The target is the putative pre-16S rRNA nuclease from Piscirickettsia.

Target sequence: MAREQIVLGFDFGMKRLGVAVGQTLLQSANPLAALKTRDGIPAWDEIAKLITEWQPNYLIVGRPLHMNGQMIDPISYAARKFANRLHERFKLPVIQVDERLSSIEAKSRLQRQDQLDSMAAVVIIETWLHEQDQGQSDGE

Starting antibody Fv, heavy chain (HC) and light chain (LC), each numbered sequentially: VH: DVQLKQSGSSLVQPSQSLSVTCTVSGFVQTEYDIHWVRQSPGKGLEWLGVIQDGGSKVYNAAFISRLSITKDNSKSQVFFKMNSLQARDTAIYYCARLDPVFHDDDGEVYWGQGTSVTVSS VL: DIQVTQTPSSLSASLGGKVTITCKTSQDIEGDIAWYQHKPGKGPRLLIHYASKLQPGIPSRFSGSGSGRDYSFSISNLEPEDIATYYCLQDFNLETFGGGTKLEIK

Computed backbone of the complex, before any changes:
């Protein structure tokens, strides 16, 4: 089984799309420049450039969850639609991971608002890496 | 084959509740969003809401106070409930998958057979 | 909420003719619009998605176009089986059907 994989991770938002790149061998992820979205419409040409540049094996999209178990969640549905469009356009496997705490952790790593979304994408990739490493979250 | 099978037609008294079960089968993937749509003589097609495989949901604002969509993934069932029905709620109610799953052909959609609901006056 | 205004509400046309139906949206939906045919006793049938993309098995006499807030759907060379009600569906933010267009063939 191939253990070396490159992924692109996305933190979907209505105004900005956070972007990160990760590698399974290094168990690491790094922020990339966030992309603009216009009322949920991402910069598809810029995403295509990233895919050409990095040649990822998987695309990872955060699945927004509310901390208190919110039942009605319009942004979660919009993120699902984004994941579907990624797969439709690029024909790569797309995986959604829960991002319940990603925004909070991203803020603790950065003080600049314009990179918060990309650091959230880093946390999204890290969540996926922990899930792939083992079925259990037993620290590091 | 992909199929969405709905519970049968019903006659409902005013102010009572409607419950419809949509049973999903034949999907290759286990992830699916299930929409509810009704067709009424006065308004044609109306979108009512959606539930994702993880349980997150969105309702049409006009129905949010009366509508409850839930699911049981272990049974592949989605449950639609609408309270306080009146004559204007007489319609055919559909469950549907309106978005393709990641591996489906572009634009493939699936509709249940419909549940005819009559609200007597 | 995205509002969708579909016009006209009804059409009458001759066999072999052409009709055009329009949908206007309250905001830019970037082509996230579908067109459905609905006949009594049957479930809705998807004809076109993403503004202009014809579904497999749908005759090429059906077409769609538009961008931004303005979208059109046309049927050319009308046939008797085209008698139906047609709906647009915006799919950009939630789902909103247009009011429908009842097509009759005289």
């Amino acid at each position: 089984m191939a253990r070396e994989q490159i992924v692109l991770g996305f933190d979907f938002g209505m105004k900005r799309l956070g972007v990160a790149v990760g590698q399974t061998l290094l168990q690491s992820a790094n922020p990339l420049a966030a992309l603009k979205t216009r009322d949920g419409i991402p910069a598809w040409d810029e995403i295509a450039k990233l895919i050409t540049e990095w040649q990822p094996n998987y695309l990872i999209v955060g699945r927004p969850l509310h901390m208190n178990g919110q039942m009605i969640d319009p942004i979660s549905y919009a993120a699902r639609k984004f994941a579907n469009r990624l797969h439709e356009r690029f024909k790569l496997p797309v995986i959604q991971v829960d991002e319940r705490l990603s925004s909070i952790e991203a803020k603790s790593r950065l003080q600049r608002q314009d990179q918060l979304d990309s650091m959230a994408a880093v946390v999204i990739i890290e969540t996926w890496l922990h899930e792939q490493d083992q079925g259990q979250s037993d620290g590091e | 084959d992909v199929q969405l099978k709905q519970s049968g037609s019903s006659l409902v008294q005013p102010s009572q509740s409607l419950s419809v079960t949509c049973t999903v089968s034949g999907f290759v993937q286990t992830e699916y969003d299930i929409h509810w749509v009704r067709q009424s003589p006065g308004k044609g097609l109306e979108w009512l809401g959606v539930i994702q495989d993880g349980g997150s949901k969105v309702y049409n604002a006009a129905f949010i106070s009366r509508l409850s969509i839930t699911k049981d993934n272990s049974k592949s069932q989605v449950f639609f409930k609408m309270n306080s029905l009146q004559a204007r709620d007489t319609a055919i109610y559909y469950c549907a998958r309106l978005d393709p799953v990641f591996h489906d052909d572009d634009g493939e959609v699936y509709w249940g057979q419909g549940t005819s609901v009559t609200v007597s006056s | 909420d995205i509002q969708v205004t579909q016009t006209p509400s009804s059409l009458s046309a001759s066999l072999g003719g052409k009709v055009t139906i329009t949908c206007k949206t309250s905001q830019d939906i970037e082509g996230d619009i579908a067109w459905y045919q609905h006949k009594p006793g049957k479930g809705p049938r998807l004809l076109i998605h993403y503004a202009s993309k014809l579904q497999p098995g749908i005759p090429s006499r059906f077409s769609g176009s538009g961008s931004g807030r303005d979208y059109s759907f046309s049927i050319s060379n009308l046939e008797p089986e085209d008698i139906a009600t047609y709906y647009c569906l915006q799919d950009f933010n939630l789902e909103t059907f247009g009011g429908g267009t009842k097509l009759e063939i005289k």

The structures and binding effects described here are plausible, but all of them are computed predictions, not measurements.

## Variant 1: HC 52, LC 32 and LC 95

This variant combined three mutations: HC Gln52Asn in CDR-H2, LC Asp32Trp in CDR-L1 and LC Glu95Met in CDR-L3. It was predicted to impair binding severely, so the starting design remained the current lead. HC Gln52 had hydrogen-bonded to target Ser76 and to the backbone of Tyr77, while LC Asp32 paired with Arg85 and LC Glu95 with Lys81. The variant could not be placed reliably on the target, so its new contacts are unknown. A likely factor is the loss of two negative charges that had faced basic target residues, though the three effects cannot be separated.

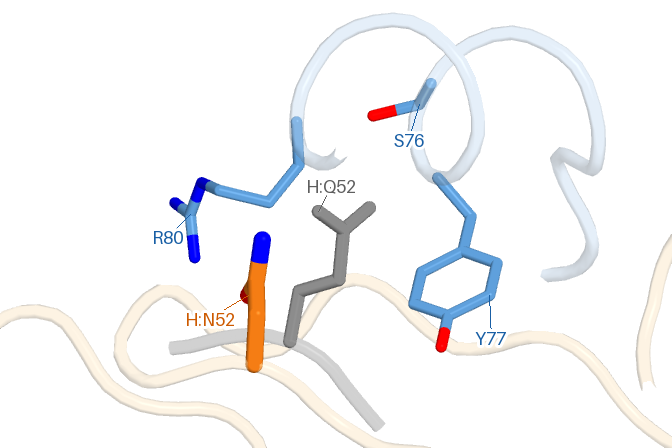
Close-up of HC Gln52Asn near target Ser76, Tyr77 and Arg80, with the old side chain gray, the new one orange and target residues blue; the variant is laid onto the earlier pose. Throughout, dashed lines are the polar contacts of just the one model drawn; the description keeps to bonds found in a majority of the models.

## Variant 2: HC 52 and LC 91

Here HC Gln52Leu in CDR-H2 was paired with LC Asp91Leu in CDR-L3. Predicted affinity was far higher, and the variant became the current lead. HC Leu52 gave up the hydrogen bonds to Ser76 and the Tyr77 backbone but still lay against the Tyr77 side chain. LC Leu91 lost the salt bridge to Lys81, yet its backbone hydrogen bond to that residue survived. Elsewhere, LC Asp28 now touched Ile41 and LC Glu95 touched Tyr77. Leucine's greater hydrophobicity probably suited the Tyr77 surface, but the two mutations were not tested apart.

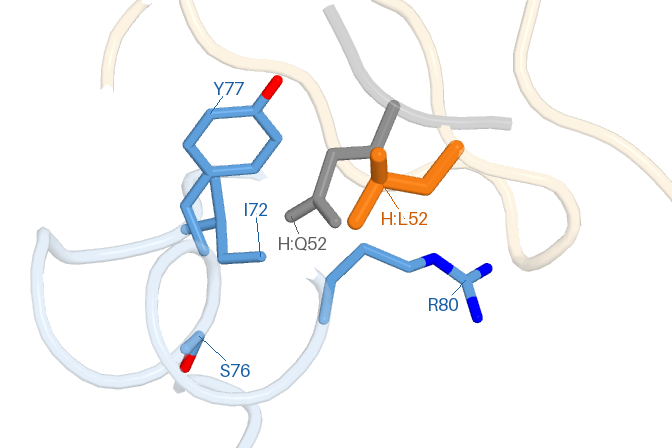
Close-up of HC Gln52Leu with target Ile72, Ser76, Tyr77 and Arg80.

## Variant 3: HC 58, HC 106 and LC 91

Three mutations came together: HC Val58Ala in CDR-H2, HC Asp106Tyr in CDR-H3 and LC Leu91Asp, which restored the starting residue in CDR-L3. Binding was predicted to be weaker, and the current lead stayed in place. HC Ala58 kept contact with Tyr77 but lost Ile72, while HC 106 had no steady contact before or after. LC Asp91 regained its salt bridge to Lys81 and kept the backbone hydrogen bond. That restored charge pair evidently did not make up for the other effects; the smaller side chain at HC 58 may have cost hydrophobic contact.

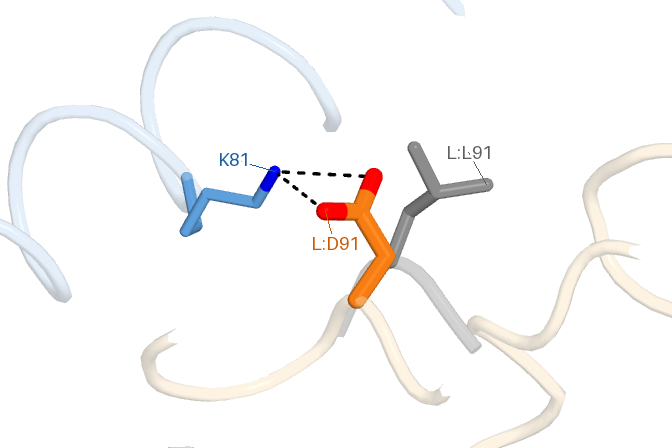
Close-up of LC Leu91Asp beside target Lys81.

## Variant 4: HC 56 and LC 28, 92 and 94

The mutations were HC Ser56Lys in CDR-H2, LC Asp28Thr in CDR-L1, and LC Phe92Met and LC Leu94Tyr in CDR-L3. Together they were predicted to impair binding severely, and the variant was dropped. In the current lead, HC Ser56 touched Ile72, LC Asp28 touched Ile41, and LC Leu94 only grazed Tyr77. LC Phe92 did more, contacting Gly40, Ile41 and Arg85 and making a backbone hydrogen bond to Arg85. No dependable pose emerged for the variant. Replacing the aromatic ring at LC 92 may have hurt, but four simultaneous changes leave the cause open.

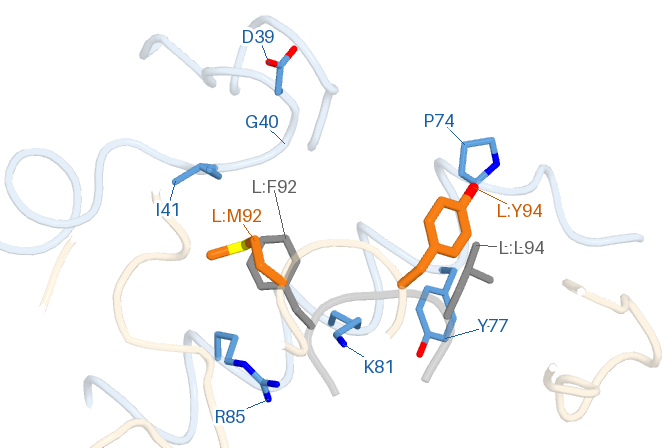
Close-up of LC Phe92Met and LC Leu94Tyr, with target Asp39, Gly40, Ile41, Pro74, Tyr77, Lys81 and Arg85.

## Variant 5: HC 35 and LC 50, 91 and 92

This one carried HC His35Asn in CDR-H1, LC Tyr50Trp in CDR-L2, and LC Leu91Phe and LC Phe92His in CDR-L3. Predicted affinity was far lower, leaving the current lead unchanged. HC His35 had made only slight contact with Tyr77, and Asn35 made none that lasted. LC Trp50 kept Glu88 and added Arg85, while LC Phe91 preserved the backbone hydrogen bond to Lys81. The clearest loss was at LC 92, where His retained just a faint touch on Arg85. The smaller, more polar ring probably filled the site near Ile41 less well. LC Glu30 also lost Trp44, and LC Glu95 lost Tyr77.

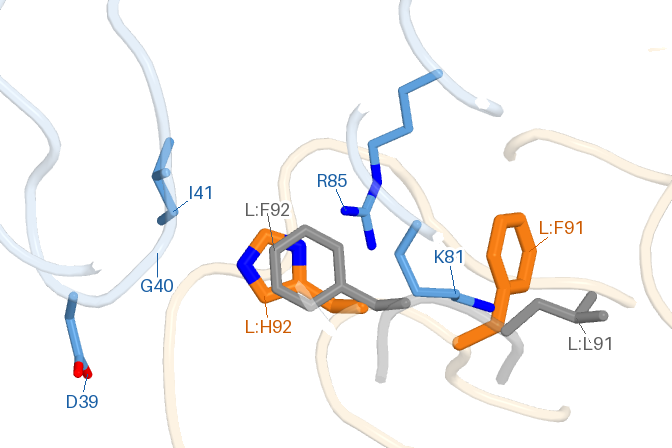
Close-up of LC Phe92His and LC Leu91Phe, with target Asp39, Gly40, Ile41, Lys81 and Arg85.

## Variant 6: HC 100 and LC 28, 30 and 91

The set comprised HC Pro100Leu in CDR-H3, LC Asp28Glu and LC Glu30Asn in CDR-L1, and LC Leu91Pro in CDR-L3. It was predicted to impair binding severely and was not carried forward. HC Pro100 had only brushed Asn84, and LC Asp28 had touched Ile41. LC Glu30 was far busier: it lay against Ile41 and Trp44, hydrogen-bonded to Trp44 and formed a salt bridge with Arg89. With no trustworthy pose for the variant, the new contacts cannot be compared. Neutral Asn cannot replace the charge pair with Arg89, which may be part of the reason.

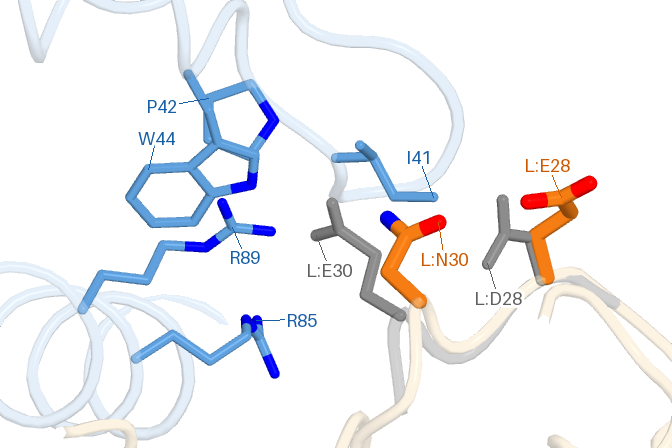
Close-up of LC Glu30Asn and LC Asp28Glu, laid onto the earlier pose, with target Ile41, Pro42, Trp44, Arg85 and Arg89.

## Variant 7: HC 33, HC 35 and LC 92

HC Asp33Ile and HC His35Leu changed CDR-H1, while LC Phe92Asp changed CDR-L3. The combination was predicted to bind far more weakly, so the current lead held. HC Asp33 had formed a salt bridge with Arg80; HC His35 had barely met Tyr77. LC Phe92 had contacted Gly40, Ile41 and Arg85. The model gave no reliable placement after the changes. Uncharged Ile cannot pair with Arg80, a plausible contributor alongside the loss of the aromatic ring at LC 92.

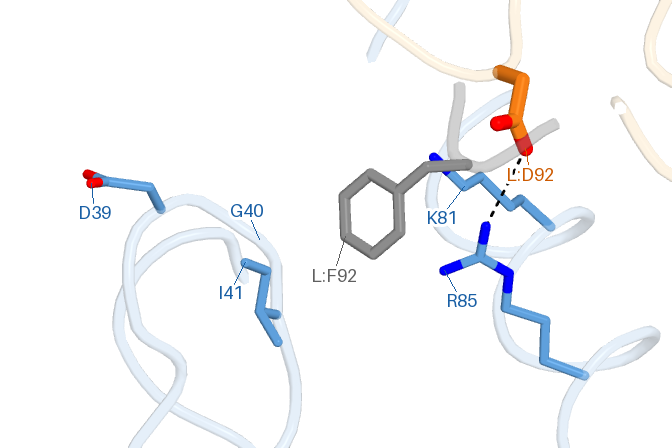
Close-up of LC Phe92Asp with target Asp39, Gly40, Ile41, Lys81 and Arg85.

## Variant 8: HC 33 and LC 93

Two mutations were made, HC Asp33Ser in CDR-H1 and LC Asn93Leu in CDR-L3. Binding was predicted to suffer badly, and the current lead was kept. HC Ser33 still reached Arg80, but through a hydrogen bond instead of a salt bridge. HC Asp53, itself unmutated, lost its salt bridge to Arg63. LC Asn93 had lightly touched Tyr77, Ala78 and Lys81; Leu93 kept only a slight contact with Tyr77. The weakened charge pairing with the target's arginines probably mattered, although LC Asn93Leu may have contributed.

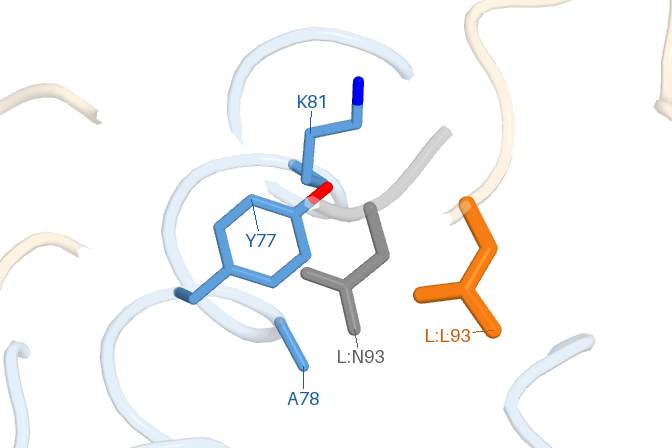
Close-up of LC Asn93Leu near target Tyr77, Ala78 and Lys81.

## Variant 9: HC 53, LC 91 and LC 92

HC Asp53Tyr in CDR-H2 was joined by LC Leu91Phe and LC Phe92Leu in CDR-L3. Predicted affinity fell sharply, and the variant was set aside. HC Asp53 had formed salt bridges with both Arg63 and Arg80; Tyr53 contacted both and hydrogen-bonded to Arg63, but carried no charge to pair with them. LC Phe91 kept the backbone hydrogen bond to Lys81. LC Leu92 lost the contacts with Gly40, Ile41 and Arg85, leaving a weak touch on Lys81. Because the whole pose moved, the loss cannot be assigned to one mutation, but the missing charge at HC 53 is a reasonable suspect.

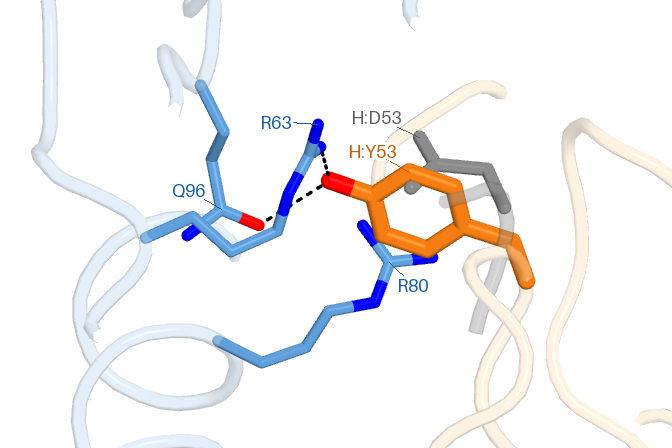
Close-up of HC Asp53Tyr with target Arg63, Arg80 and Gln96.

## Variant 10: HC 54, 101 and 104, and LC 53

The mutations were HC Gly54Glu in CDR-H2, HC Val101Ser and HC Asp104Arg in CDR-H3, and LC Lys53Arg in CDR-L2. This variant was predicted to improve binding and became the current lead. HC Glu54 gained contact with Arg63, and HC Ser101 met Asn84 and Glu88, hydrogen-bonding to the latter. HC Arg104 had no steady contact, as before. LC Arg53 kept the salt bridge to Glu88 and added a hydrogen bond to its backbone, despite lying near the like-charged Lys91. New polar and charge-matched contacts probably helped, but the contribution of each mutation is unknown.

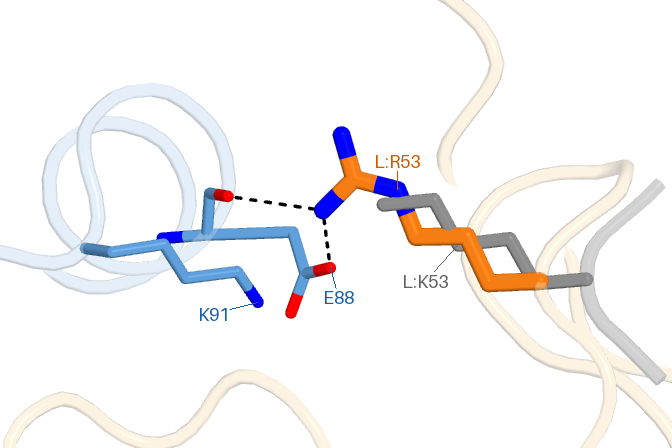
Close-up of LC Lys53Arg near target Glu88 and Lys91.

## Variant 11: HC 57, HC 103 and LC 30

Next came HC Lys57Thr in CDR-H2, HC His103Glu in CDR-H3 and LC Glu30Asp in CDR-L1. Predicted affinity was higher, and the design replaced the current lead. HC Thr57 lost the backbone pairing with Gln70 and Ile72 and kept only a slight contact with Met71, although HC Leu52 and Ser56 now reached Met71. HC Glu103 gave up Arg80, Asn84 and Val94, retained His87 and added Pro93. LC Asp30 preserved the salt bridges to Arg85 and Arg89 and the contacts with Trp44, probably because it kept the negative charge. The contacts do not show which mutation drove the gain.

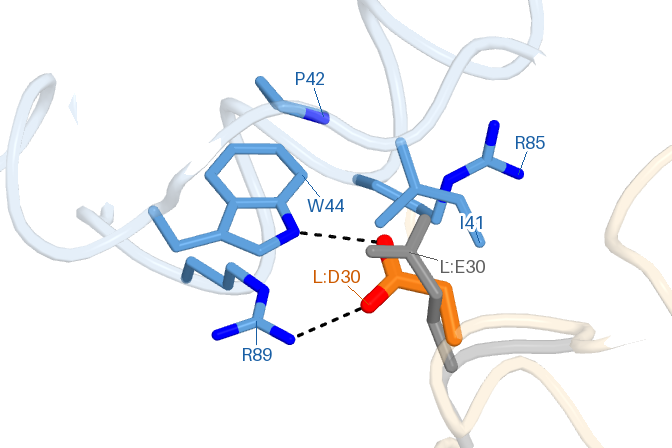
Close-up of LC Glu30Asp with target Ile41, Pro42, Trp44, Arg85 and Arg89.

## Variant 12: HC 35, 99 and 100, and LC 92

HC His35Val in CDR-H1, HC Asp99Thr and HC Pro100His in CDR-H3, and LC Phe92Glu in CDR-L3 were combined. The result was predicted to be much weaker binding, with no change of lead. HC Asp99 had formed a salt bridge with Lys81 and a hydrogen bond to Asn84, whereas HC His35 and HC Pro100 had made only marginal contacts. LC Phe92 had lain against Ile41 and Arg85. The variant's pose was too uncertain to read. Thr99 cannot supply the charge that paired with Lys81, which may explain some of the loss.

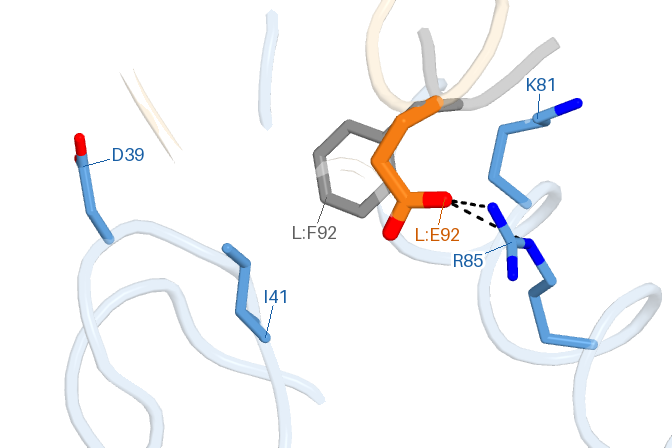
Close-up of LC Phe92Glu with target Asp39, Ile41, Lys81 and Arg85.

## Variant 13: HC 54 and LC 92

This variant joined HC Glu54Lys in CDR-H2 to LC Phe92Glu in CDR-L3. It was predicted to impair binding severely, and the current lead survived. HC Glu54 had held a salt bridge with Arg63; LC Phe92 had contacted Ile41 and Arg85 and made its backbone hydrogen bond to Arg85. Again the model offered no secure pose. Lysine would put a positive charge where a negative one had faced Arg63, so repulsion is a likely factor, though LC 92 changed too.

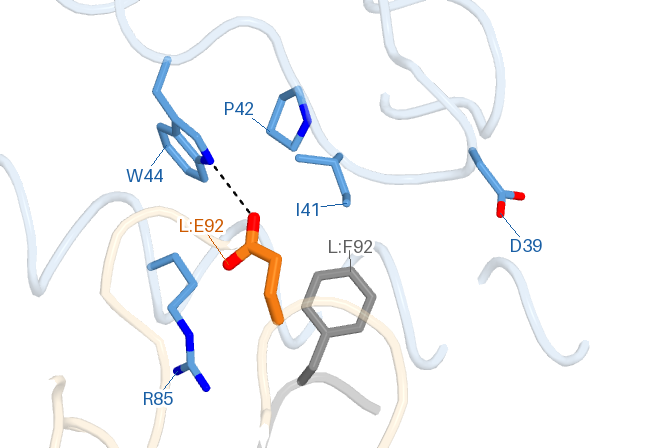
Close-up of LC Phe92Glu with target Asp39, Ile41, Pro42, Trp44 and Arg85.

## Variant 14: HC 52, HC 56 and LC 32

HC Leu52Ile and HC Ser56Val altered CDR-H2, and LC Asp32Arg altered CDR-L1. Binding was predicted to be weaker, so the mutations were not kept. HC Ile52 lost Met71 and Tyr77 and touched Arg80 instead, while HC Val56 still met Met71. LC Arg32 exchanged a salt bridge with Arg85 for one with Glu88, but now sat close to Arg85 and Arg89. That crowding of positive charges probably counted against it. HC Asp99 and Ser101 also lost contacts with Asn84.

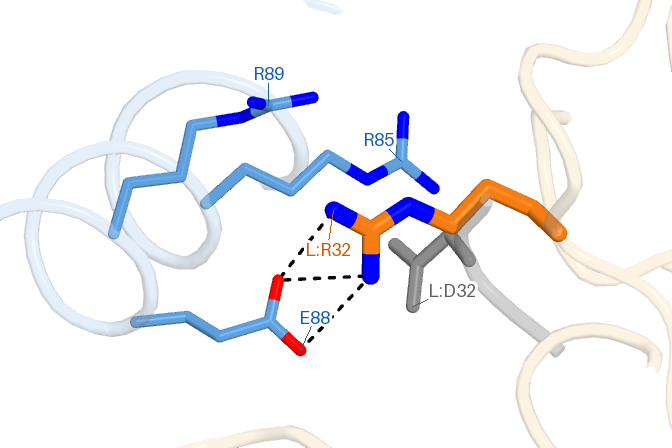
Close-up of LC Asp32Arg near target Arg85, Glu88 and Arg89.

## Variant 15: HC 35 and HC 101

The two mutations were HC His35Asn in CDR-H1 and HC Ser101Asn in CDR-H3. Predicted affinity was essentially unchanged, and the current lead was retained. HC Asn35 made the same slight contact with Tyr77 as His had. HC Asn101 stayed against Asn84 and Glu88 but lost the hydrogen bond to Glu88. HC Glu103 gained a hydrogen bond to the Val94 backbone, while HC Asp106 lost one to His87. These small gains and losses may have roughly balanced.

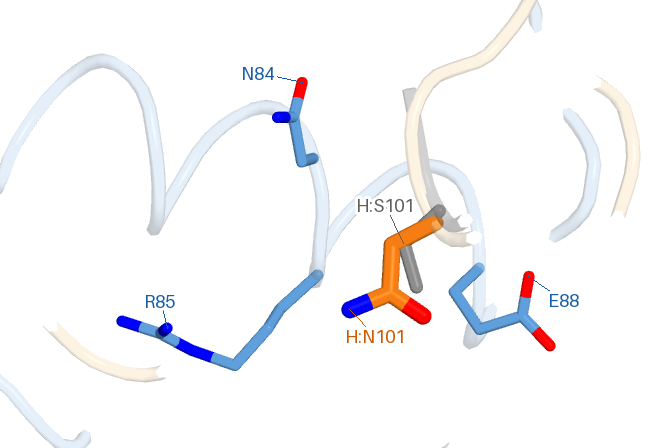
Close-up of HC Ser101Asn with target Asn84, Arg85 and Glu88.

## Variant 16: HC 33, HC 102 and LC 53

HC Asp33Leu in CDR-H1, HC Phe102Val in CDR-H3 and LC Arg53Gln in CDR-L2 were introduced together. The variant was predicted to impair binding, and the current lead stood. HC Leu33 touched Arg80 but could not form the former salt bridge. HC Val102 moved from Asn84 to Tyr77 and Lys81, with backbone hydrogen bonds to Arg80 and Asn84. LC Gln53 kept only a trace of the contact with Glu88. Losing charge at two positions probably outweighed the new contacts, although the pose also shifted.

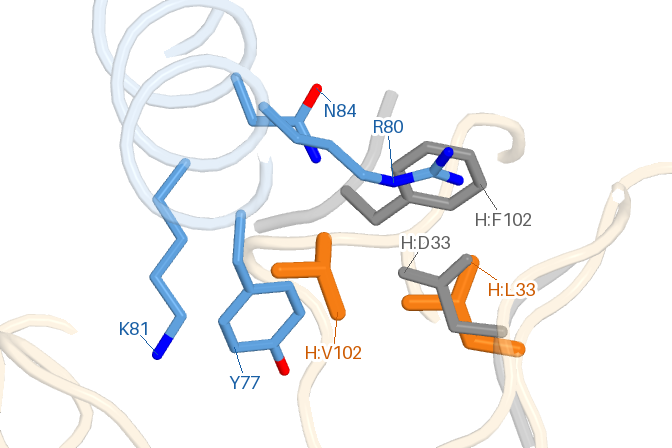
Close-up of HC Phe102Val and HC Asp33Leu, the old binder laid onto the new pose, with target Tyr77, Arg80, Lys81 and Asn84.

## The best design

Variant 11 was the best overall, with a predicted affinity far above that of the starting design.

Final design: VH: DVQLKQSGSSLVQPSQSLSVTCTVSGFVQTEYDIHWVRQSPGKGLEWLGVILDEGSTVYNAAFISRLSITKDNSKSQVFFKMNSLQARDTAIYYCARLDPSFERDDGEVYWGQGTSVTVSS VL: DIQVTQTPSSLSASLGGKVTITCKTSQDIDGDIAWYQHKPGKGPRLLIHYASRLQPGIPSRFSGSGSGRDYSFSISNLEPEDIATYYCLQLFNLETFGGGTKLEIK

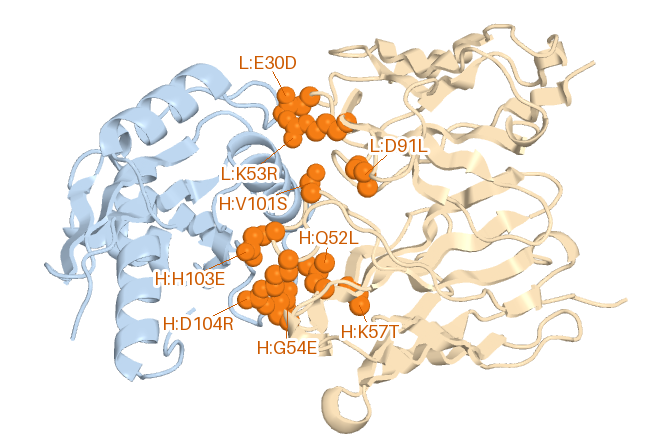
The whole final complex, with the target pale blue, the binder pale orange and the side chains that differ from the start shown as orange spheres.

## What this target wants from a binder

The predictions favor acidic side chains facing the target's basic patch. In the best design, HC Asp33 and Asp53 pair with Arg80, HC Asp53 and Glu54 with Arg63, HC Asp99 with Lys81, and LC Asp30 and Asp32 with Arg85. Every variant that removed or reversed one of these charges was predicted to bind worse, but always alongside other mutations. At LC 30, Asp in place of Glu kept the charge and was compatible with a gain.

Hydrophobic side chains are favored where the surface allows. HC Leu52 suits Met71 and Tyr77, with Val58 beside it. LC Phe92 belongs near Ile41 and Arg85: Met, His, Asp, Leu and Glu all appeared there only in much weaker variants, though never alone. LC 91 seems to depend less on its side chain for contact, since its backbone reaches Lys81; Leu was part of the best design.

Against Glu88, the predictions favor a basic residue at LC 53, preferably Arg, and a small polar one at HC 101, where Ser and Asn looked about equal. HC 35 tolerated Asn in that same pairing, so it appears to matter less.

What to avoid is positive charge facing Arg63, Arg85 or Arg89, neutral replacements for the acidic residues, and loss of the aromatic ring at LC 92. Since most mutations were tested in groups, these are preferences to test one at a time, not settled rules.